# Reading the interface between a minibinder and a WXG100 protein

The target, a WXG100 family type VII secretion target from Sutcliffiella: MGTVSYARNQVSEIVSNRSSLTRVIDQLNSFKTTLNSGWQAKEIDYVNIAIDNINKEITRITNELESIENAIMTAAYEIEREEREARERAEREARERAEREKAANK

The starting design, a 67-residue minibinder: MRRRRYLFDPDETARDVRRFLRQARRRLRRRLEEIMPDVGGFSPEVREILRSFYRPVMEALDGVDRP

Predicted structure:
Amino acid sequence: MGTVSYARNQVSEIVSNRSSLTRVIDQLNSFKTTLNSGWQAKEIDYVNIAIDNINKEITRITNELESIENAIMTAAYEIEREEREARERAEREARERAEREKAANK
Amino acid sequence: MRRRRYLFDPDETARDVRRFLRQARRRLRRRLEEIMPDVGGFSPEVREILRSFYRPVMEALDGVDRP
């Protein structure tokens, strides 16, 4: 398994967790809608505020997770590129050494 | 000590993300439980509505960072 494939598996787990957090937001919003369609009591005001604050925290968490997902993939691609370029350089140098040896033995 | 020129170490990042998610789940759970005090005067009707949504919300939250 290469570096990019490994990183993709890690990102997939984070995406699954982000999806679970999004489901929490969806259920809290549905709940808030139900409450507000039928009730006007002051105790509902505290629940609405608490739900809004929880949704804001979840949104901040999901935004941070998405940033981490992108950083993981970017770094994985950079590592594979650097490894490929190092191999190509080493192969070029090996060919040049072999040609110098061939010329010296002629 | 090694320094990364890029902001990424896959194994260390994965462990940090799992710890972060567990801590976030604990904080969110506590905040959700604070909406449902038995003390503090929610009417029976409001309590029933809260109960009907609370369990699915907590189940969704428990799915975060499941091993």

The site is almost entirely helical. The binder's second helix runs along target Ile72, Leu65, Ile61, Ile58 and Ile54, with salt bridges to target Glu13 and Glu57. A connecting loop passes target Glu43, and the third helix returns along target Trp39, Phe31 and Val24.

All structures and outcomes here are computed rather than measured, with each effect inferred by comparing predicted interfaces. Every mutant is built on the best design so far, the incumbent, and judged against it. Residues belong to the binder unless marked as the target's.

## The loops and the helices beside them

What does Ser43Tyr do in the loop before the third helix?

Result: The modelled interface deteriorates, and the starting design stays. Ser43 makes a backbone hydrogen bond with target Glu43. The mutant cannot be placed reliably, so its contacts are unknown, but a bulky ring may fit this turn less well than a small serine.

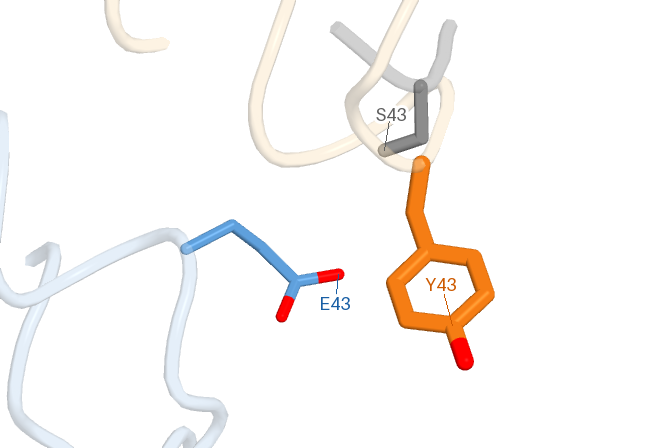
Ser43Tyr near target Glu43, with the old side chain in gray, the new one in orange and the target in blue. Only one of the repeated predictions is pictured each time, with dashes for its possible hydrogen bonds; the description keeps to bonds found in a majority of the models.

What follows from Tyr6Asn in the first helix and Val64Tyr in the tail?

Result: The modelled interface deteriorates, so neither change is kept. Tyr6 only grazes target Glu78, while Val64 rests against target Leu21. Tyrosine could crowd that nonpolar contact, but the mutant's pose is uncertain and either change may be responsible.

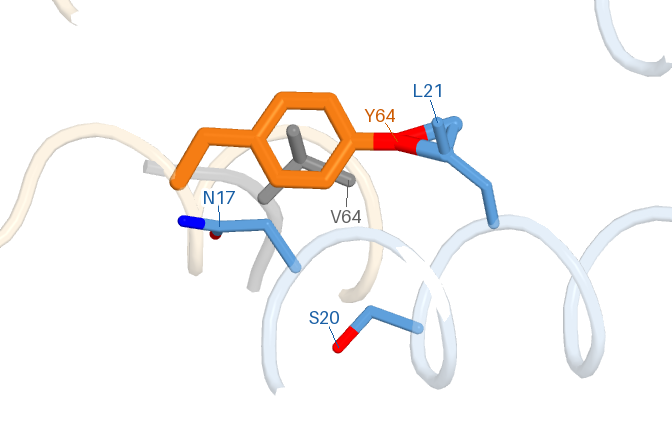
Val64Tyr beside target Asn17, Ser20 and Leu21.

How does the design respond to Phe8Arg in the first helix and Phe53Gln in the third?

Result: The modelled interface improves, and this mutant becomes the incumbent. Phe8 brushes target Ile72, Ala75, Ala76 and Ile79, whereas Arg8 has no lasting partner. Gln53 lies against target Phe31 and Thr34, just as the phenylalanine does. Polar side chains may suit these positions if they are partly exposed, but the contacts do not explain the gain or show which change brings it.

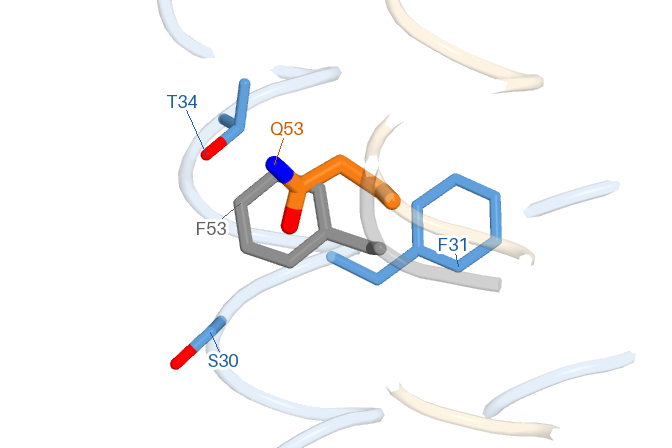
Phe53Gln with target Ser30, Phe31 and Thr34.

## The second helix and its surroundings

What is the effect of Met1Leu at the amino terminus and Ala24Lys in the second helix?

Result: The modelled interface is essentially unchanged, and the incumbent stays. Position 1 has no stable target contact in either form. Lys24 reaches target Ile61 more fully than alanine does, presumably through its hydrocarbon stem, yet the pair brings no net benefit.

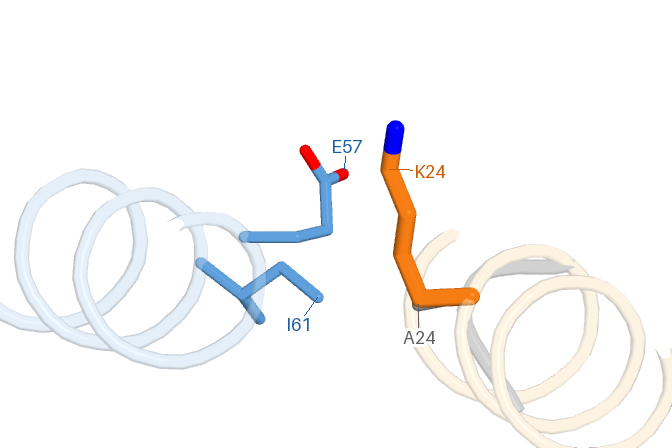
Ala24Lys near target Glu57 and Ile61.

What happens with Leu21Lys in the second helix and Leu61Lys in the third?

Result: The modelled interface deteriorates sharply, and both changes are dropped. Leu21 sits against target Asn17 and Leu65, and Leu61 against target Val24. No dependable pose emerges for the mutant. Burying a charge without a partner is costly, which could explain trouble at either position.

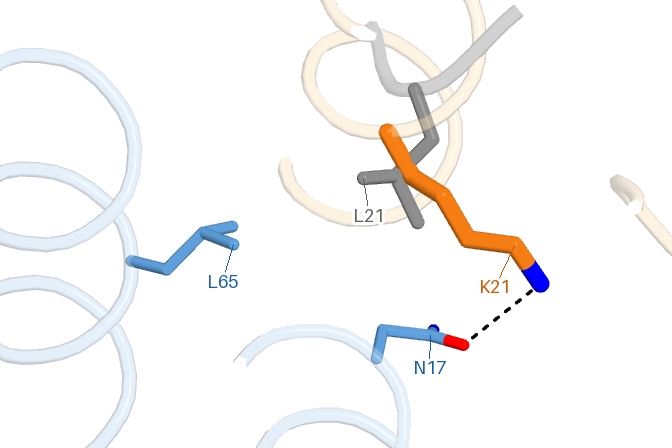
Leu21Lys with target Asn17 and Leu65.

How do Arg18Leu and Arg27Phe in the second helix fare alongside Leu50Met in the third?

Result: There is a large deterioration in the modelled interface, so the incumbent stands. The salt bridges from Arg18 to target Glu13 and from Arg27 to target Glu57 disappear. Leu18 merely skims target Glu13 and Asn17, and Phe27 finds no consistent partner. Met50 keeps leucine's contact with target Phe31 but loses target Leu35.

Elsewhere, Phe20 leaves target Glu64 and Leu65, while Val17 gains target Ile68. Removing positive charges opposite glutamates is a plausible cause of the decline, although no change is tested alone.

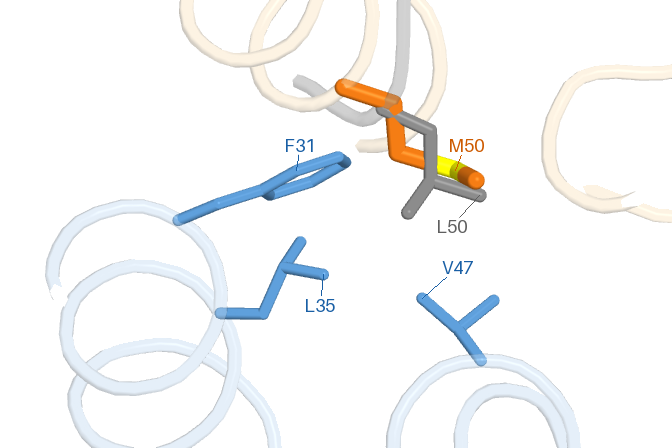
Leu50Met among target Phe31, Leu35 and Val47.

What comes of Leu28Tyr and Ile35Val, both in the second helix?

Result: The modelled interface deteriorates severely, and the pair is discarded. In the incumbent, Leu28 meets target Glu57 and Ile58, and Ile35 covers target Val47 and Ala50. The mutant's placement is too uncertain to read. Tyrosine may overfill one space, or valine may underfill the other.

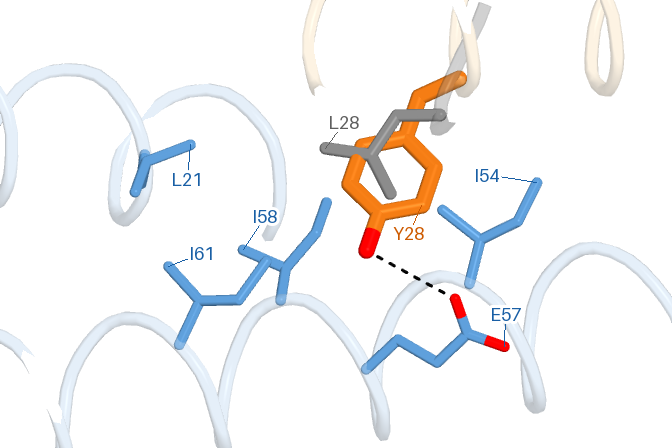
Leu28Tyr with target Leu21, Ile54, Glu57, Ile58 and Ile61.

Where do Arg8Asn in the first helix and Leu21Glu in the second lead?

Result: The modelled interface deteriorates, leaving the incumbent in place. Position 8 still has no regular partner. Glu21 preserves leucine's packing against target Asn17 and Leu65 and adds a hydrogen bond to that asparagine. However, Asp65 loses its backbone hydrogen bond to the same residue, and Arg31 loses its salt bridge to target Glu57. The new bond may not repay the cost of holding a carboxylate beside a leucine.

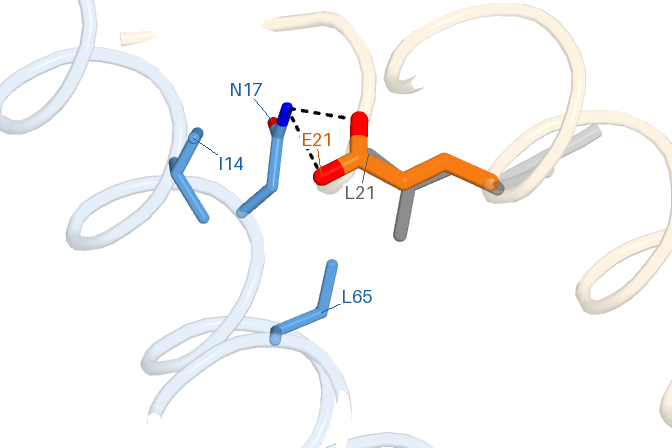
Leu21Glu near target Ile14, Asn17 and Leu65.

## Across the paired helices

What do Phe42Leu in the connecting loop and Gln53Glu and Gly63Ala in the third helix do together?

Result: They make the modelled interface deteriorate, and none is retained. Phe42 touches target Glu43 and Ile44, but Leu42 keeps only the glutamate. Glu53 matches glutamine's contacts with target Phe31 and Thr34. Gly63 grazes target Ser20, and Ala63 also brushes target Asn17. Reduced loop packing or a new charge beside an aromatic ring could each contribute.

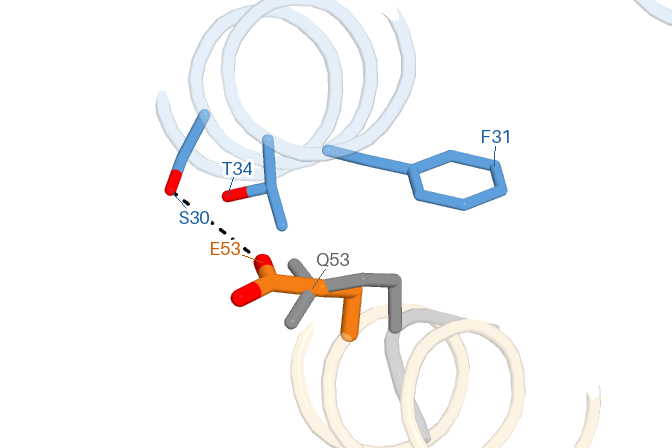
Gln53Glu beside target Ser30, Phe31 and Thr34.

How does Leu21Asn, in the second helix, behave on its own?

Result: The modelled interface deteriorates greatly, so leucine stays. Its fit against target Asn17 and Leu65 gives way to a complex with no trustworthy pose. Here the loss belongs to position 21 alone. Together with the lysine and glutamate mutants, which carry other changes too, it suggests that this spot needs nonpolar bulk.

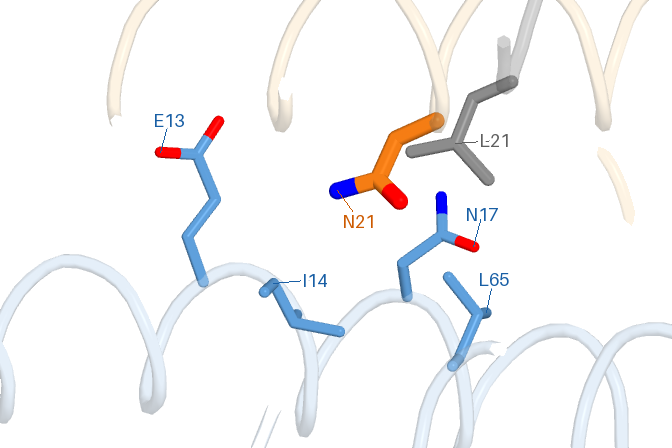
Leu21Asn with target Glu13, Ile14, Asn17 and Leu65.

What does Ala60Thr do near the end of the third helix?

Result: The modelled interface improves, and Thr60 joins the incumbent. Alanine contacts only target Val24. Threonine keeps that contact, reaches target Ser20 and Arg23, and hydrogen-bonds to target Gln27. Its methyl and hydroxyl groups appear well matched to a valine bordered by polar residues. Packing also shifts farther away: Leu28 gains target Ile61, while Ile35 loses target Val47.

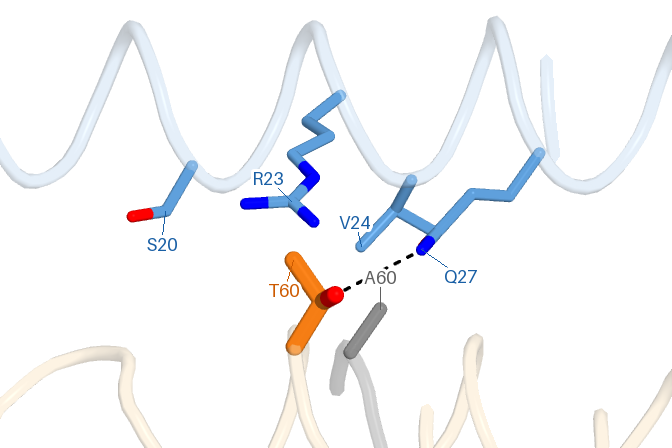
Ala60Thr among target Ser20, Arg23, Val24 and Gln27.

What happens when Met1Gln is combined with Ala14Glu in the second helix and Tyr54Leu in the third?

Result: The modelled interface improves, and all three changes are carried forward. Gln1, like methionine, has no settled contact. Where Ala14 only grazes target Gln10, Glu14 hydrogen-bonds to it, despite the nearby negative charge of target Glu13. Leu54 settles against target Phe31, whereas Tyr54 has no steady partner.

Arg3 also gains target Thr74, and Phe42 loses target Glu43. The hydrogen bond and the nonpolar packing are both plausible contributors, but their effects cannot be separated.

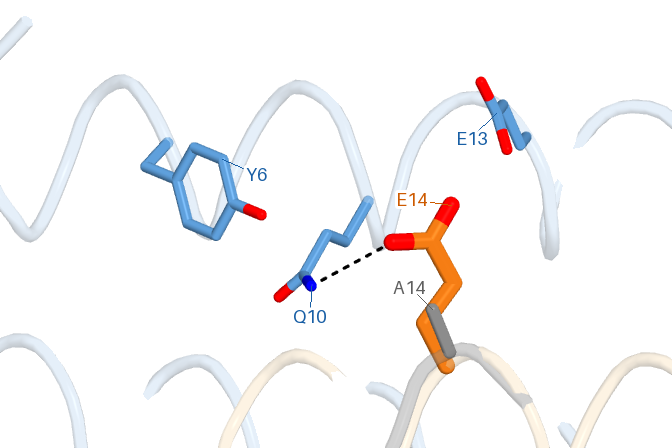
Ala14Glu near target Tyr6, Gln10 and Glu13.

## The polar rim and the first helix

How do Arg31Gln in the second helix and Pro67Asn at the carboxyl terminus affect the design?

Result: The modelled interface holds about level, and the incumbent is retained. Gln31 keeps arginine's packing against target Ile54. It gives up a salt bridge to target Glu57 but also removes a positive charge near target Arg60, so the effects may cancel. Neither residue at position 67 engages the target consistently.

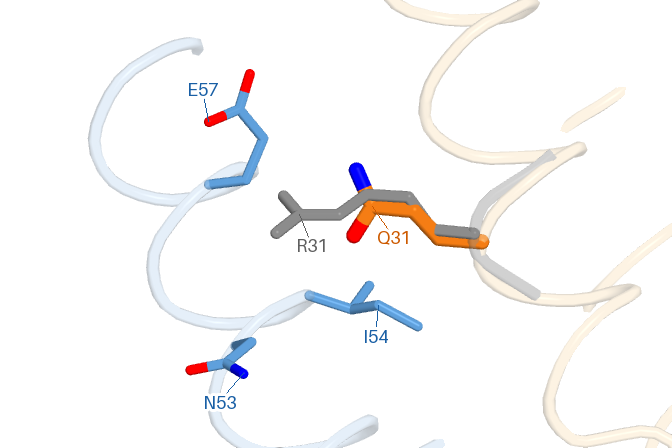
Arg31Gln with target Asn53, Ile54 and Glu57.

What about Asp11Glu early in the second helix and Pro56Ala in the third?

Result: Little changes in the modelled interface, and neither is adopted. The longer Glu11 loses aspartate's hydrogen bond to target Tyr6, while position 56 lightly touches target Gln27 either way. Glu14 loses its bond to target Gln10, but Ile35 gains target Ile51 and Phe42 gains target Leu35 and Gly38, perhaps in compensation.

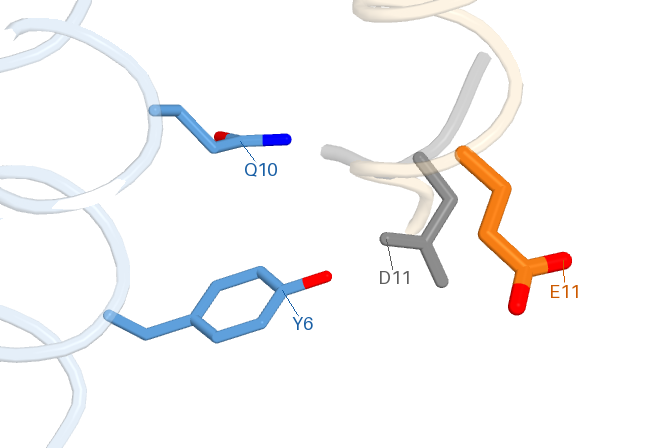
Asp11Glu beside target Tyr6 and Gln10.

What results from Tyr6Ala in the first helix, with Pro56Ala and Gly63Glu in the third?

Result: The modelled interface stays much the same, so the incumbent remains. The binder's Tyr6 by now hydrogen-bonds to target Gln10 and lies against target Ile72 and Ala75. Alanine keeps none of this, and Arg2 loses its hold on target Glu64, Ser67 and Ile68. Position 56 still skims target Gln27. Glu63, replacing a glycine that grazes target Asn17, adds a hydrogen bond to target Ser20 and a salt bridge to target Arg23, which may offset the losses.

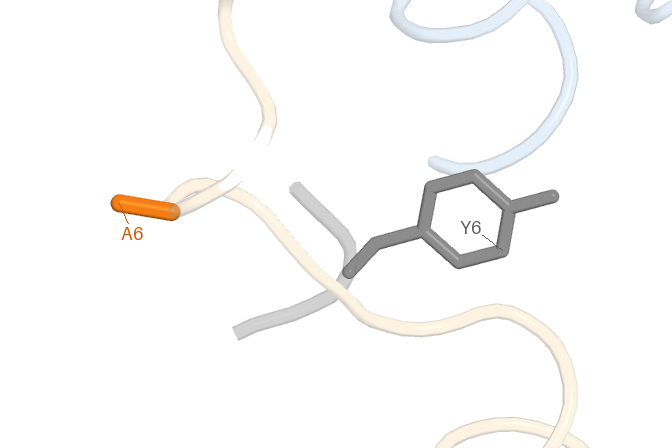
Tyr6Ala, with the old binder laid onto the new pose and no target residue close enough to draw.

How does Tyr6Pro in the first helix combine with Asp11Glu in the second?

Result: The modelled interface deteriorates, and the mutant is set aside. Pro6 loses tyrosine's contacts with target Gln10, Ile72 and Ala75, and Glu11 lacks the hydrogen bond to target Tyr6. Arg2 again loses its partners, although Arg8 gains target Ile79 and a salt bridge to target Glu82. Since other mutants tolerate Glu11 or the loss of this tyrosine, proline may be disturbing the helix, or the losses may add up.

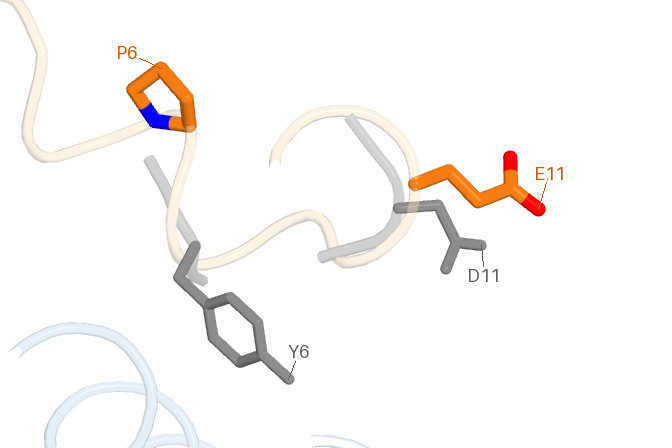
Tyr6Pro and Asp11Glu, with the old binder laid onto the new pose and no target residue near enough to draw.

## The whole interface

The best design carries Met1Gln, Phe8Arg, Ala14Glu, Phe53Gln, Tyr54Leu and Ala60Thr. Its modelled interface is greatly improved over the start and is predicted with confidence.

Its sequence: QRRRRYLRDPDETERDVRRFLRQARRRLRRRLEEIMPDVGGFSPEVREILRSQLRPVMETLDGVDRP

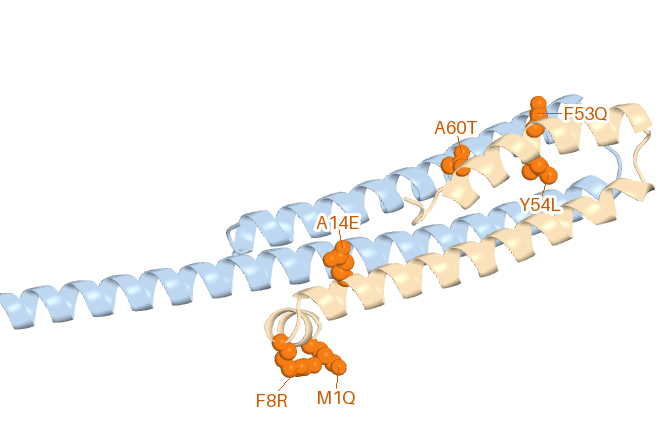
The final complex, with the target in pale blue, the binder in pale orange and side chains that differ from the start as orange spheres.

The predictions favor a nonpolar stripe on the second helix, with Val17, Phe20, Leu21, Leu28, Leu32 and Ile35 facing the target's aliphatic side chains. The evidence is firmest for leucine at position 21, against target Asn17 and Leu65. Beside the stripe, they favor keeping Arg18 and Arg27 opposite target Glu13 and Glu57, though this rests on a combined mutant.

On the third helix, the predictions favor a small, hydrogen-bonding threonine at position 60, beside target Val24 and Gln27. Leucines at 50 and 54 and a neutral glutamine at 53 surround target Phe31, although their individual contributions are unresolved.

The predictions argue against polar or charged residues at position 21 and tyrosine at 43. With less certainty, because the changes come in groups, they also disfavor tyrosine at 28 or 64, smaller side chains at 35 or 42, glutamate at 53, lysine at 61 and proline at 6.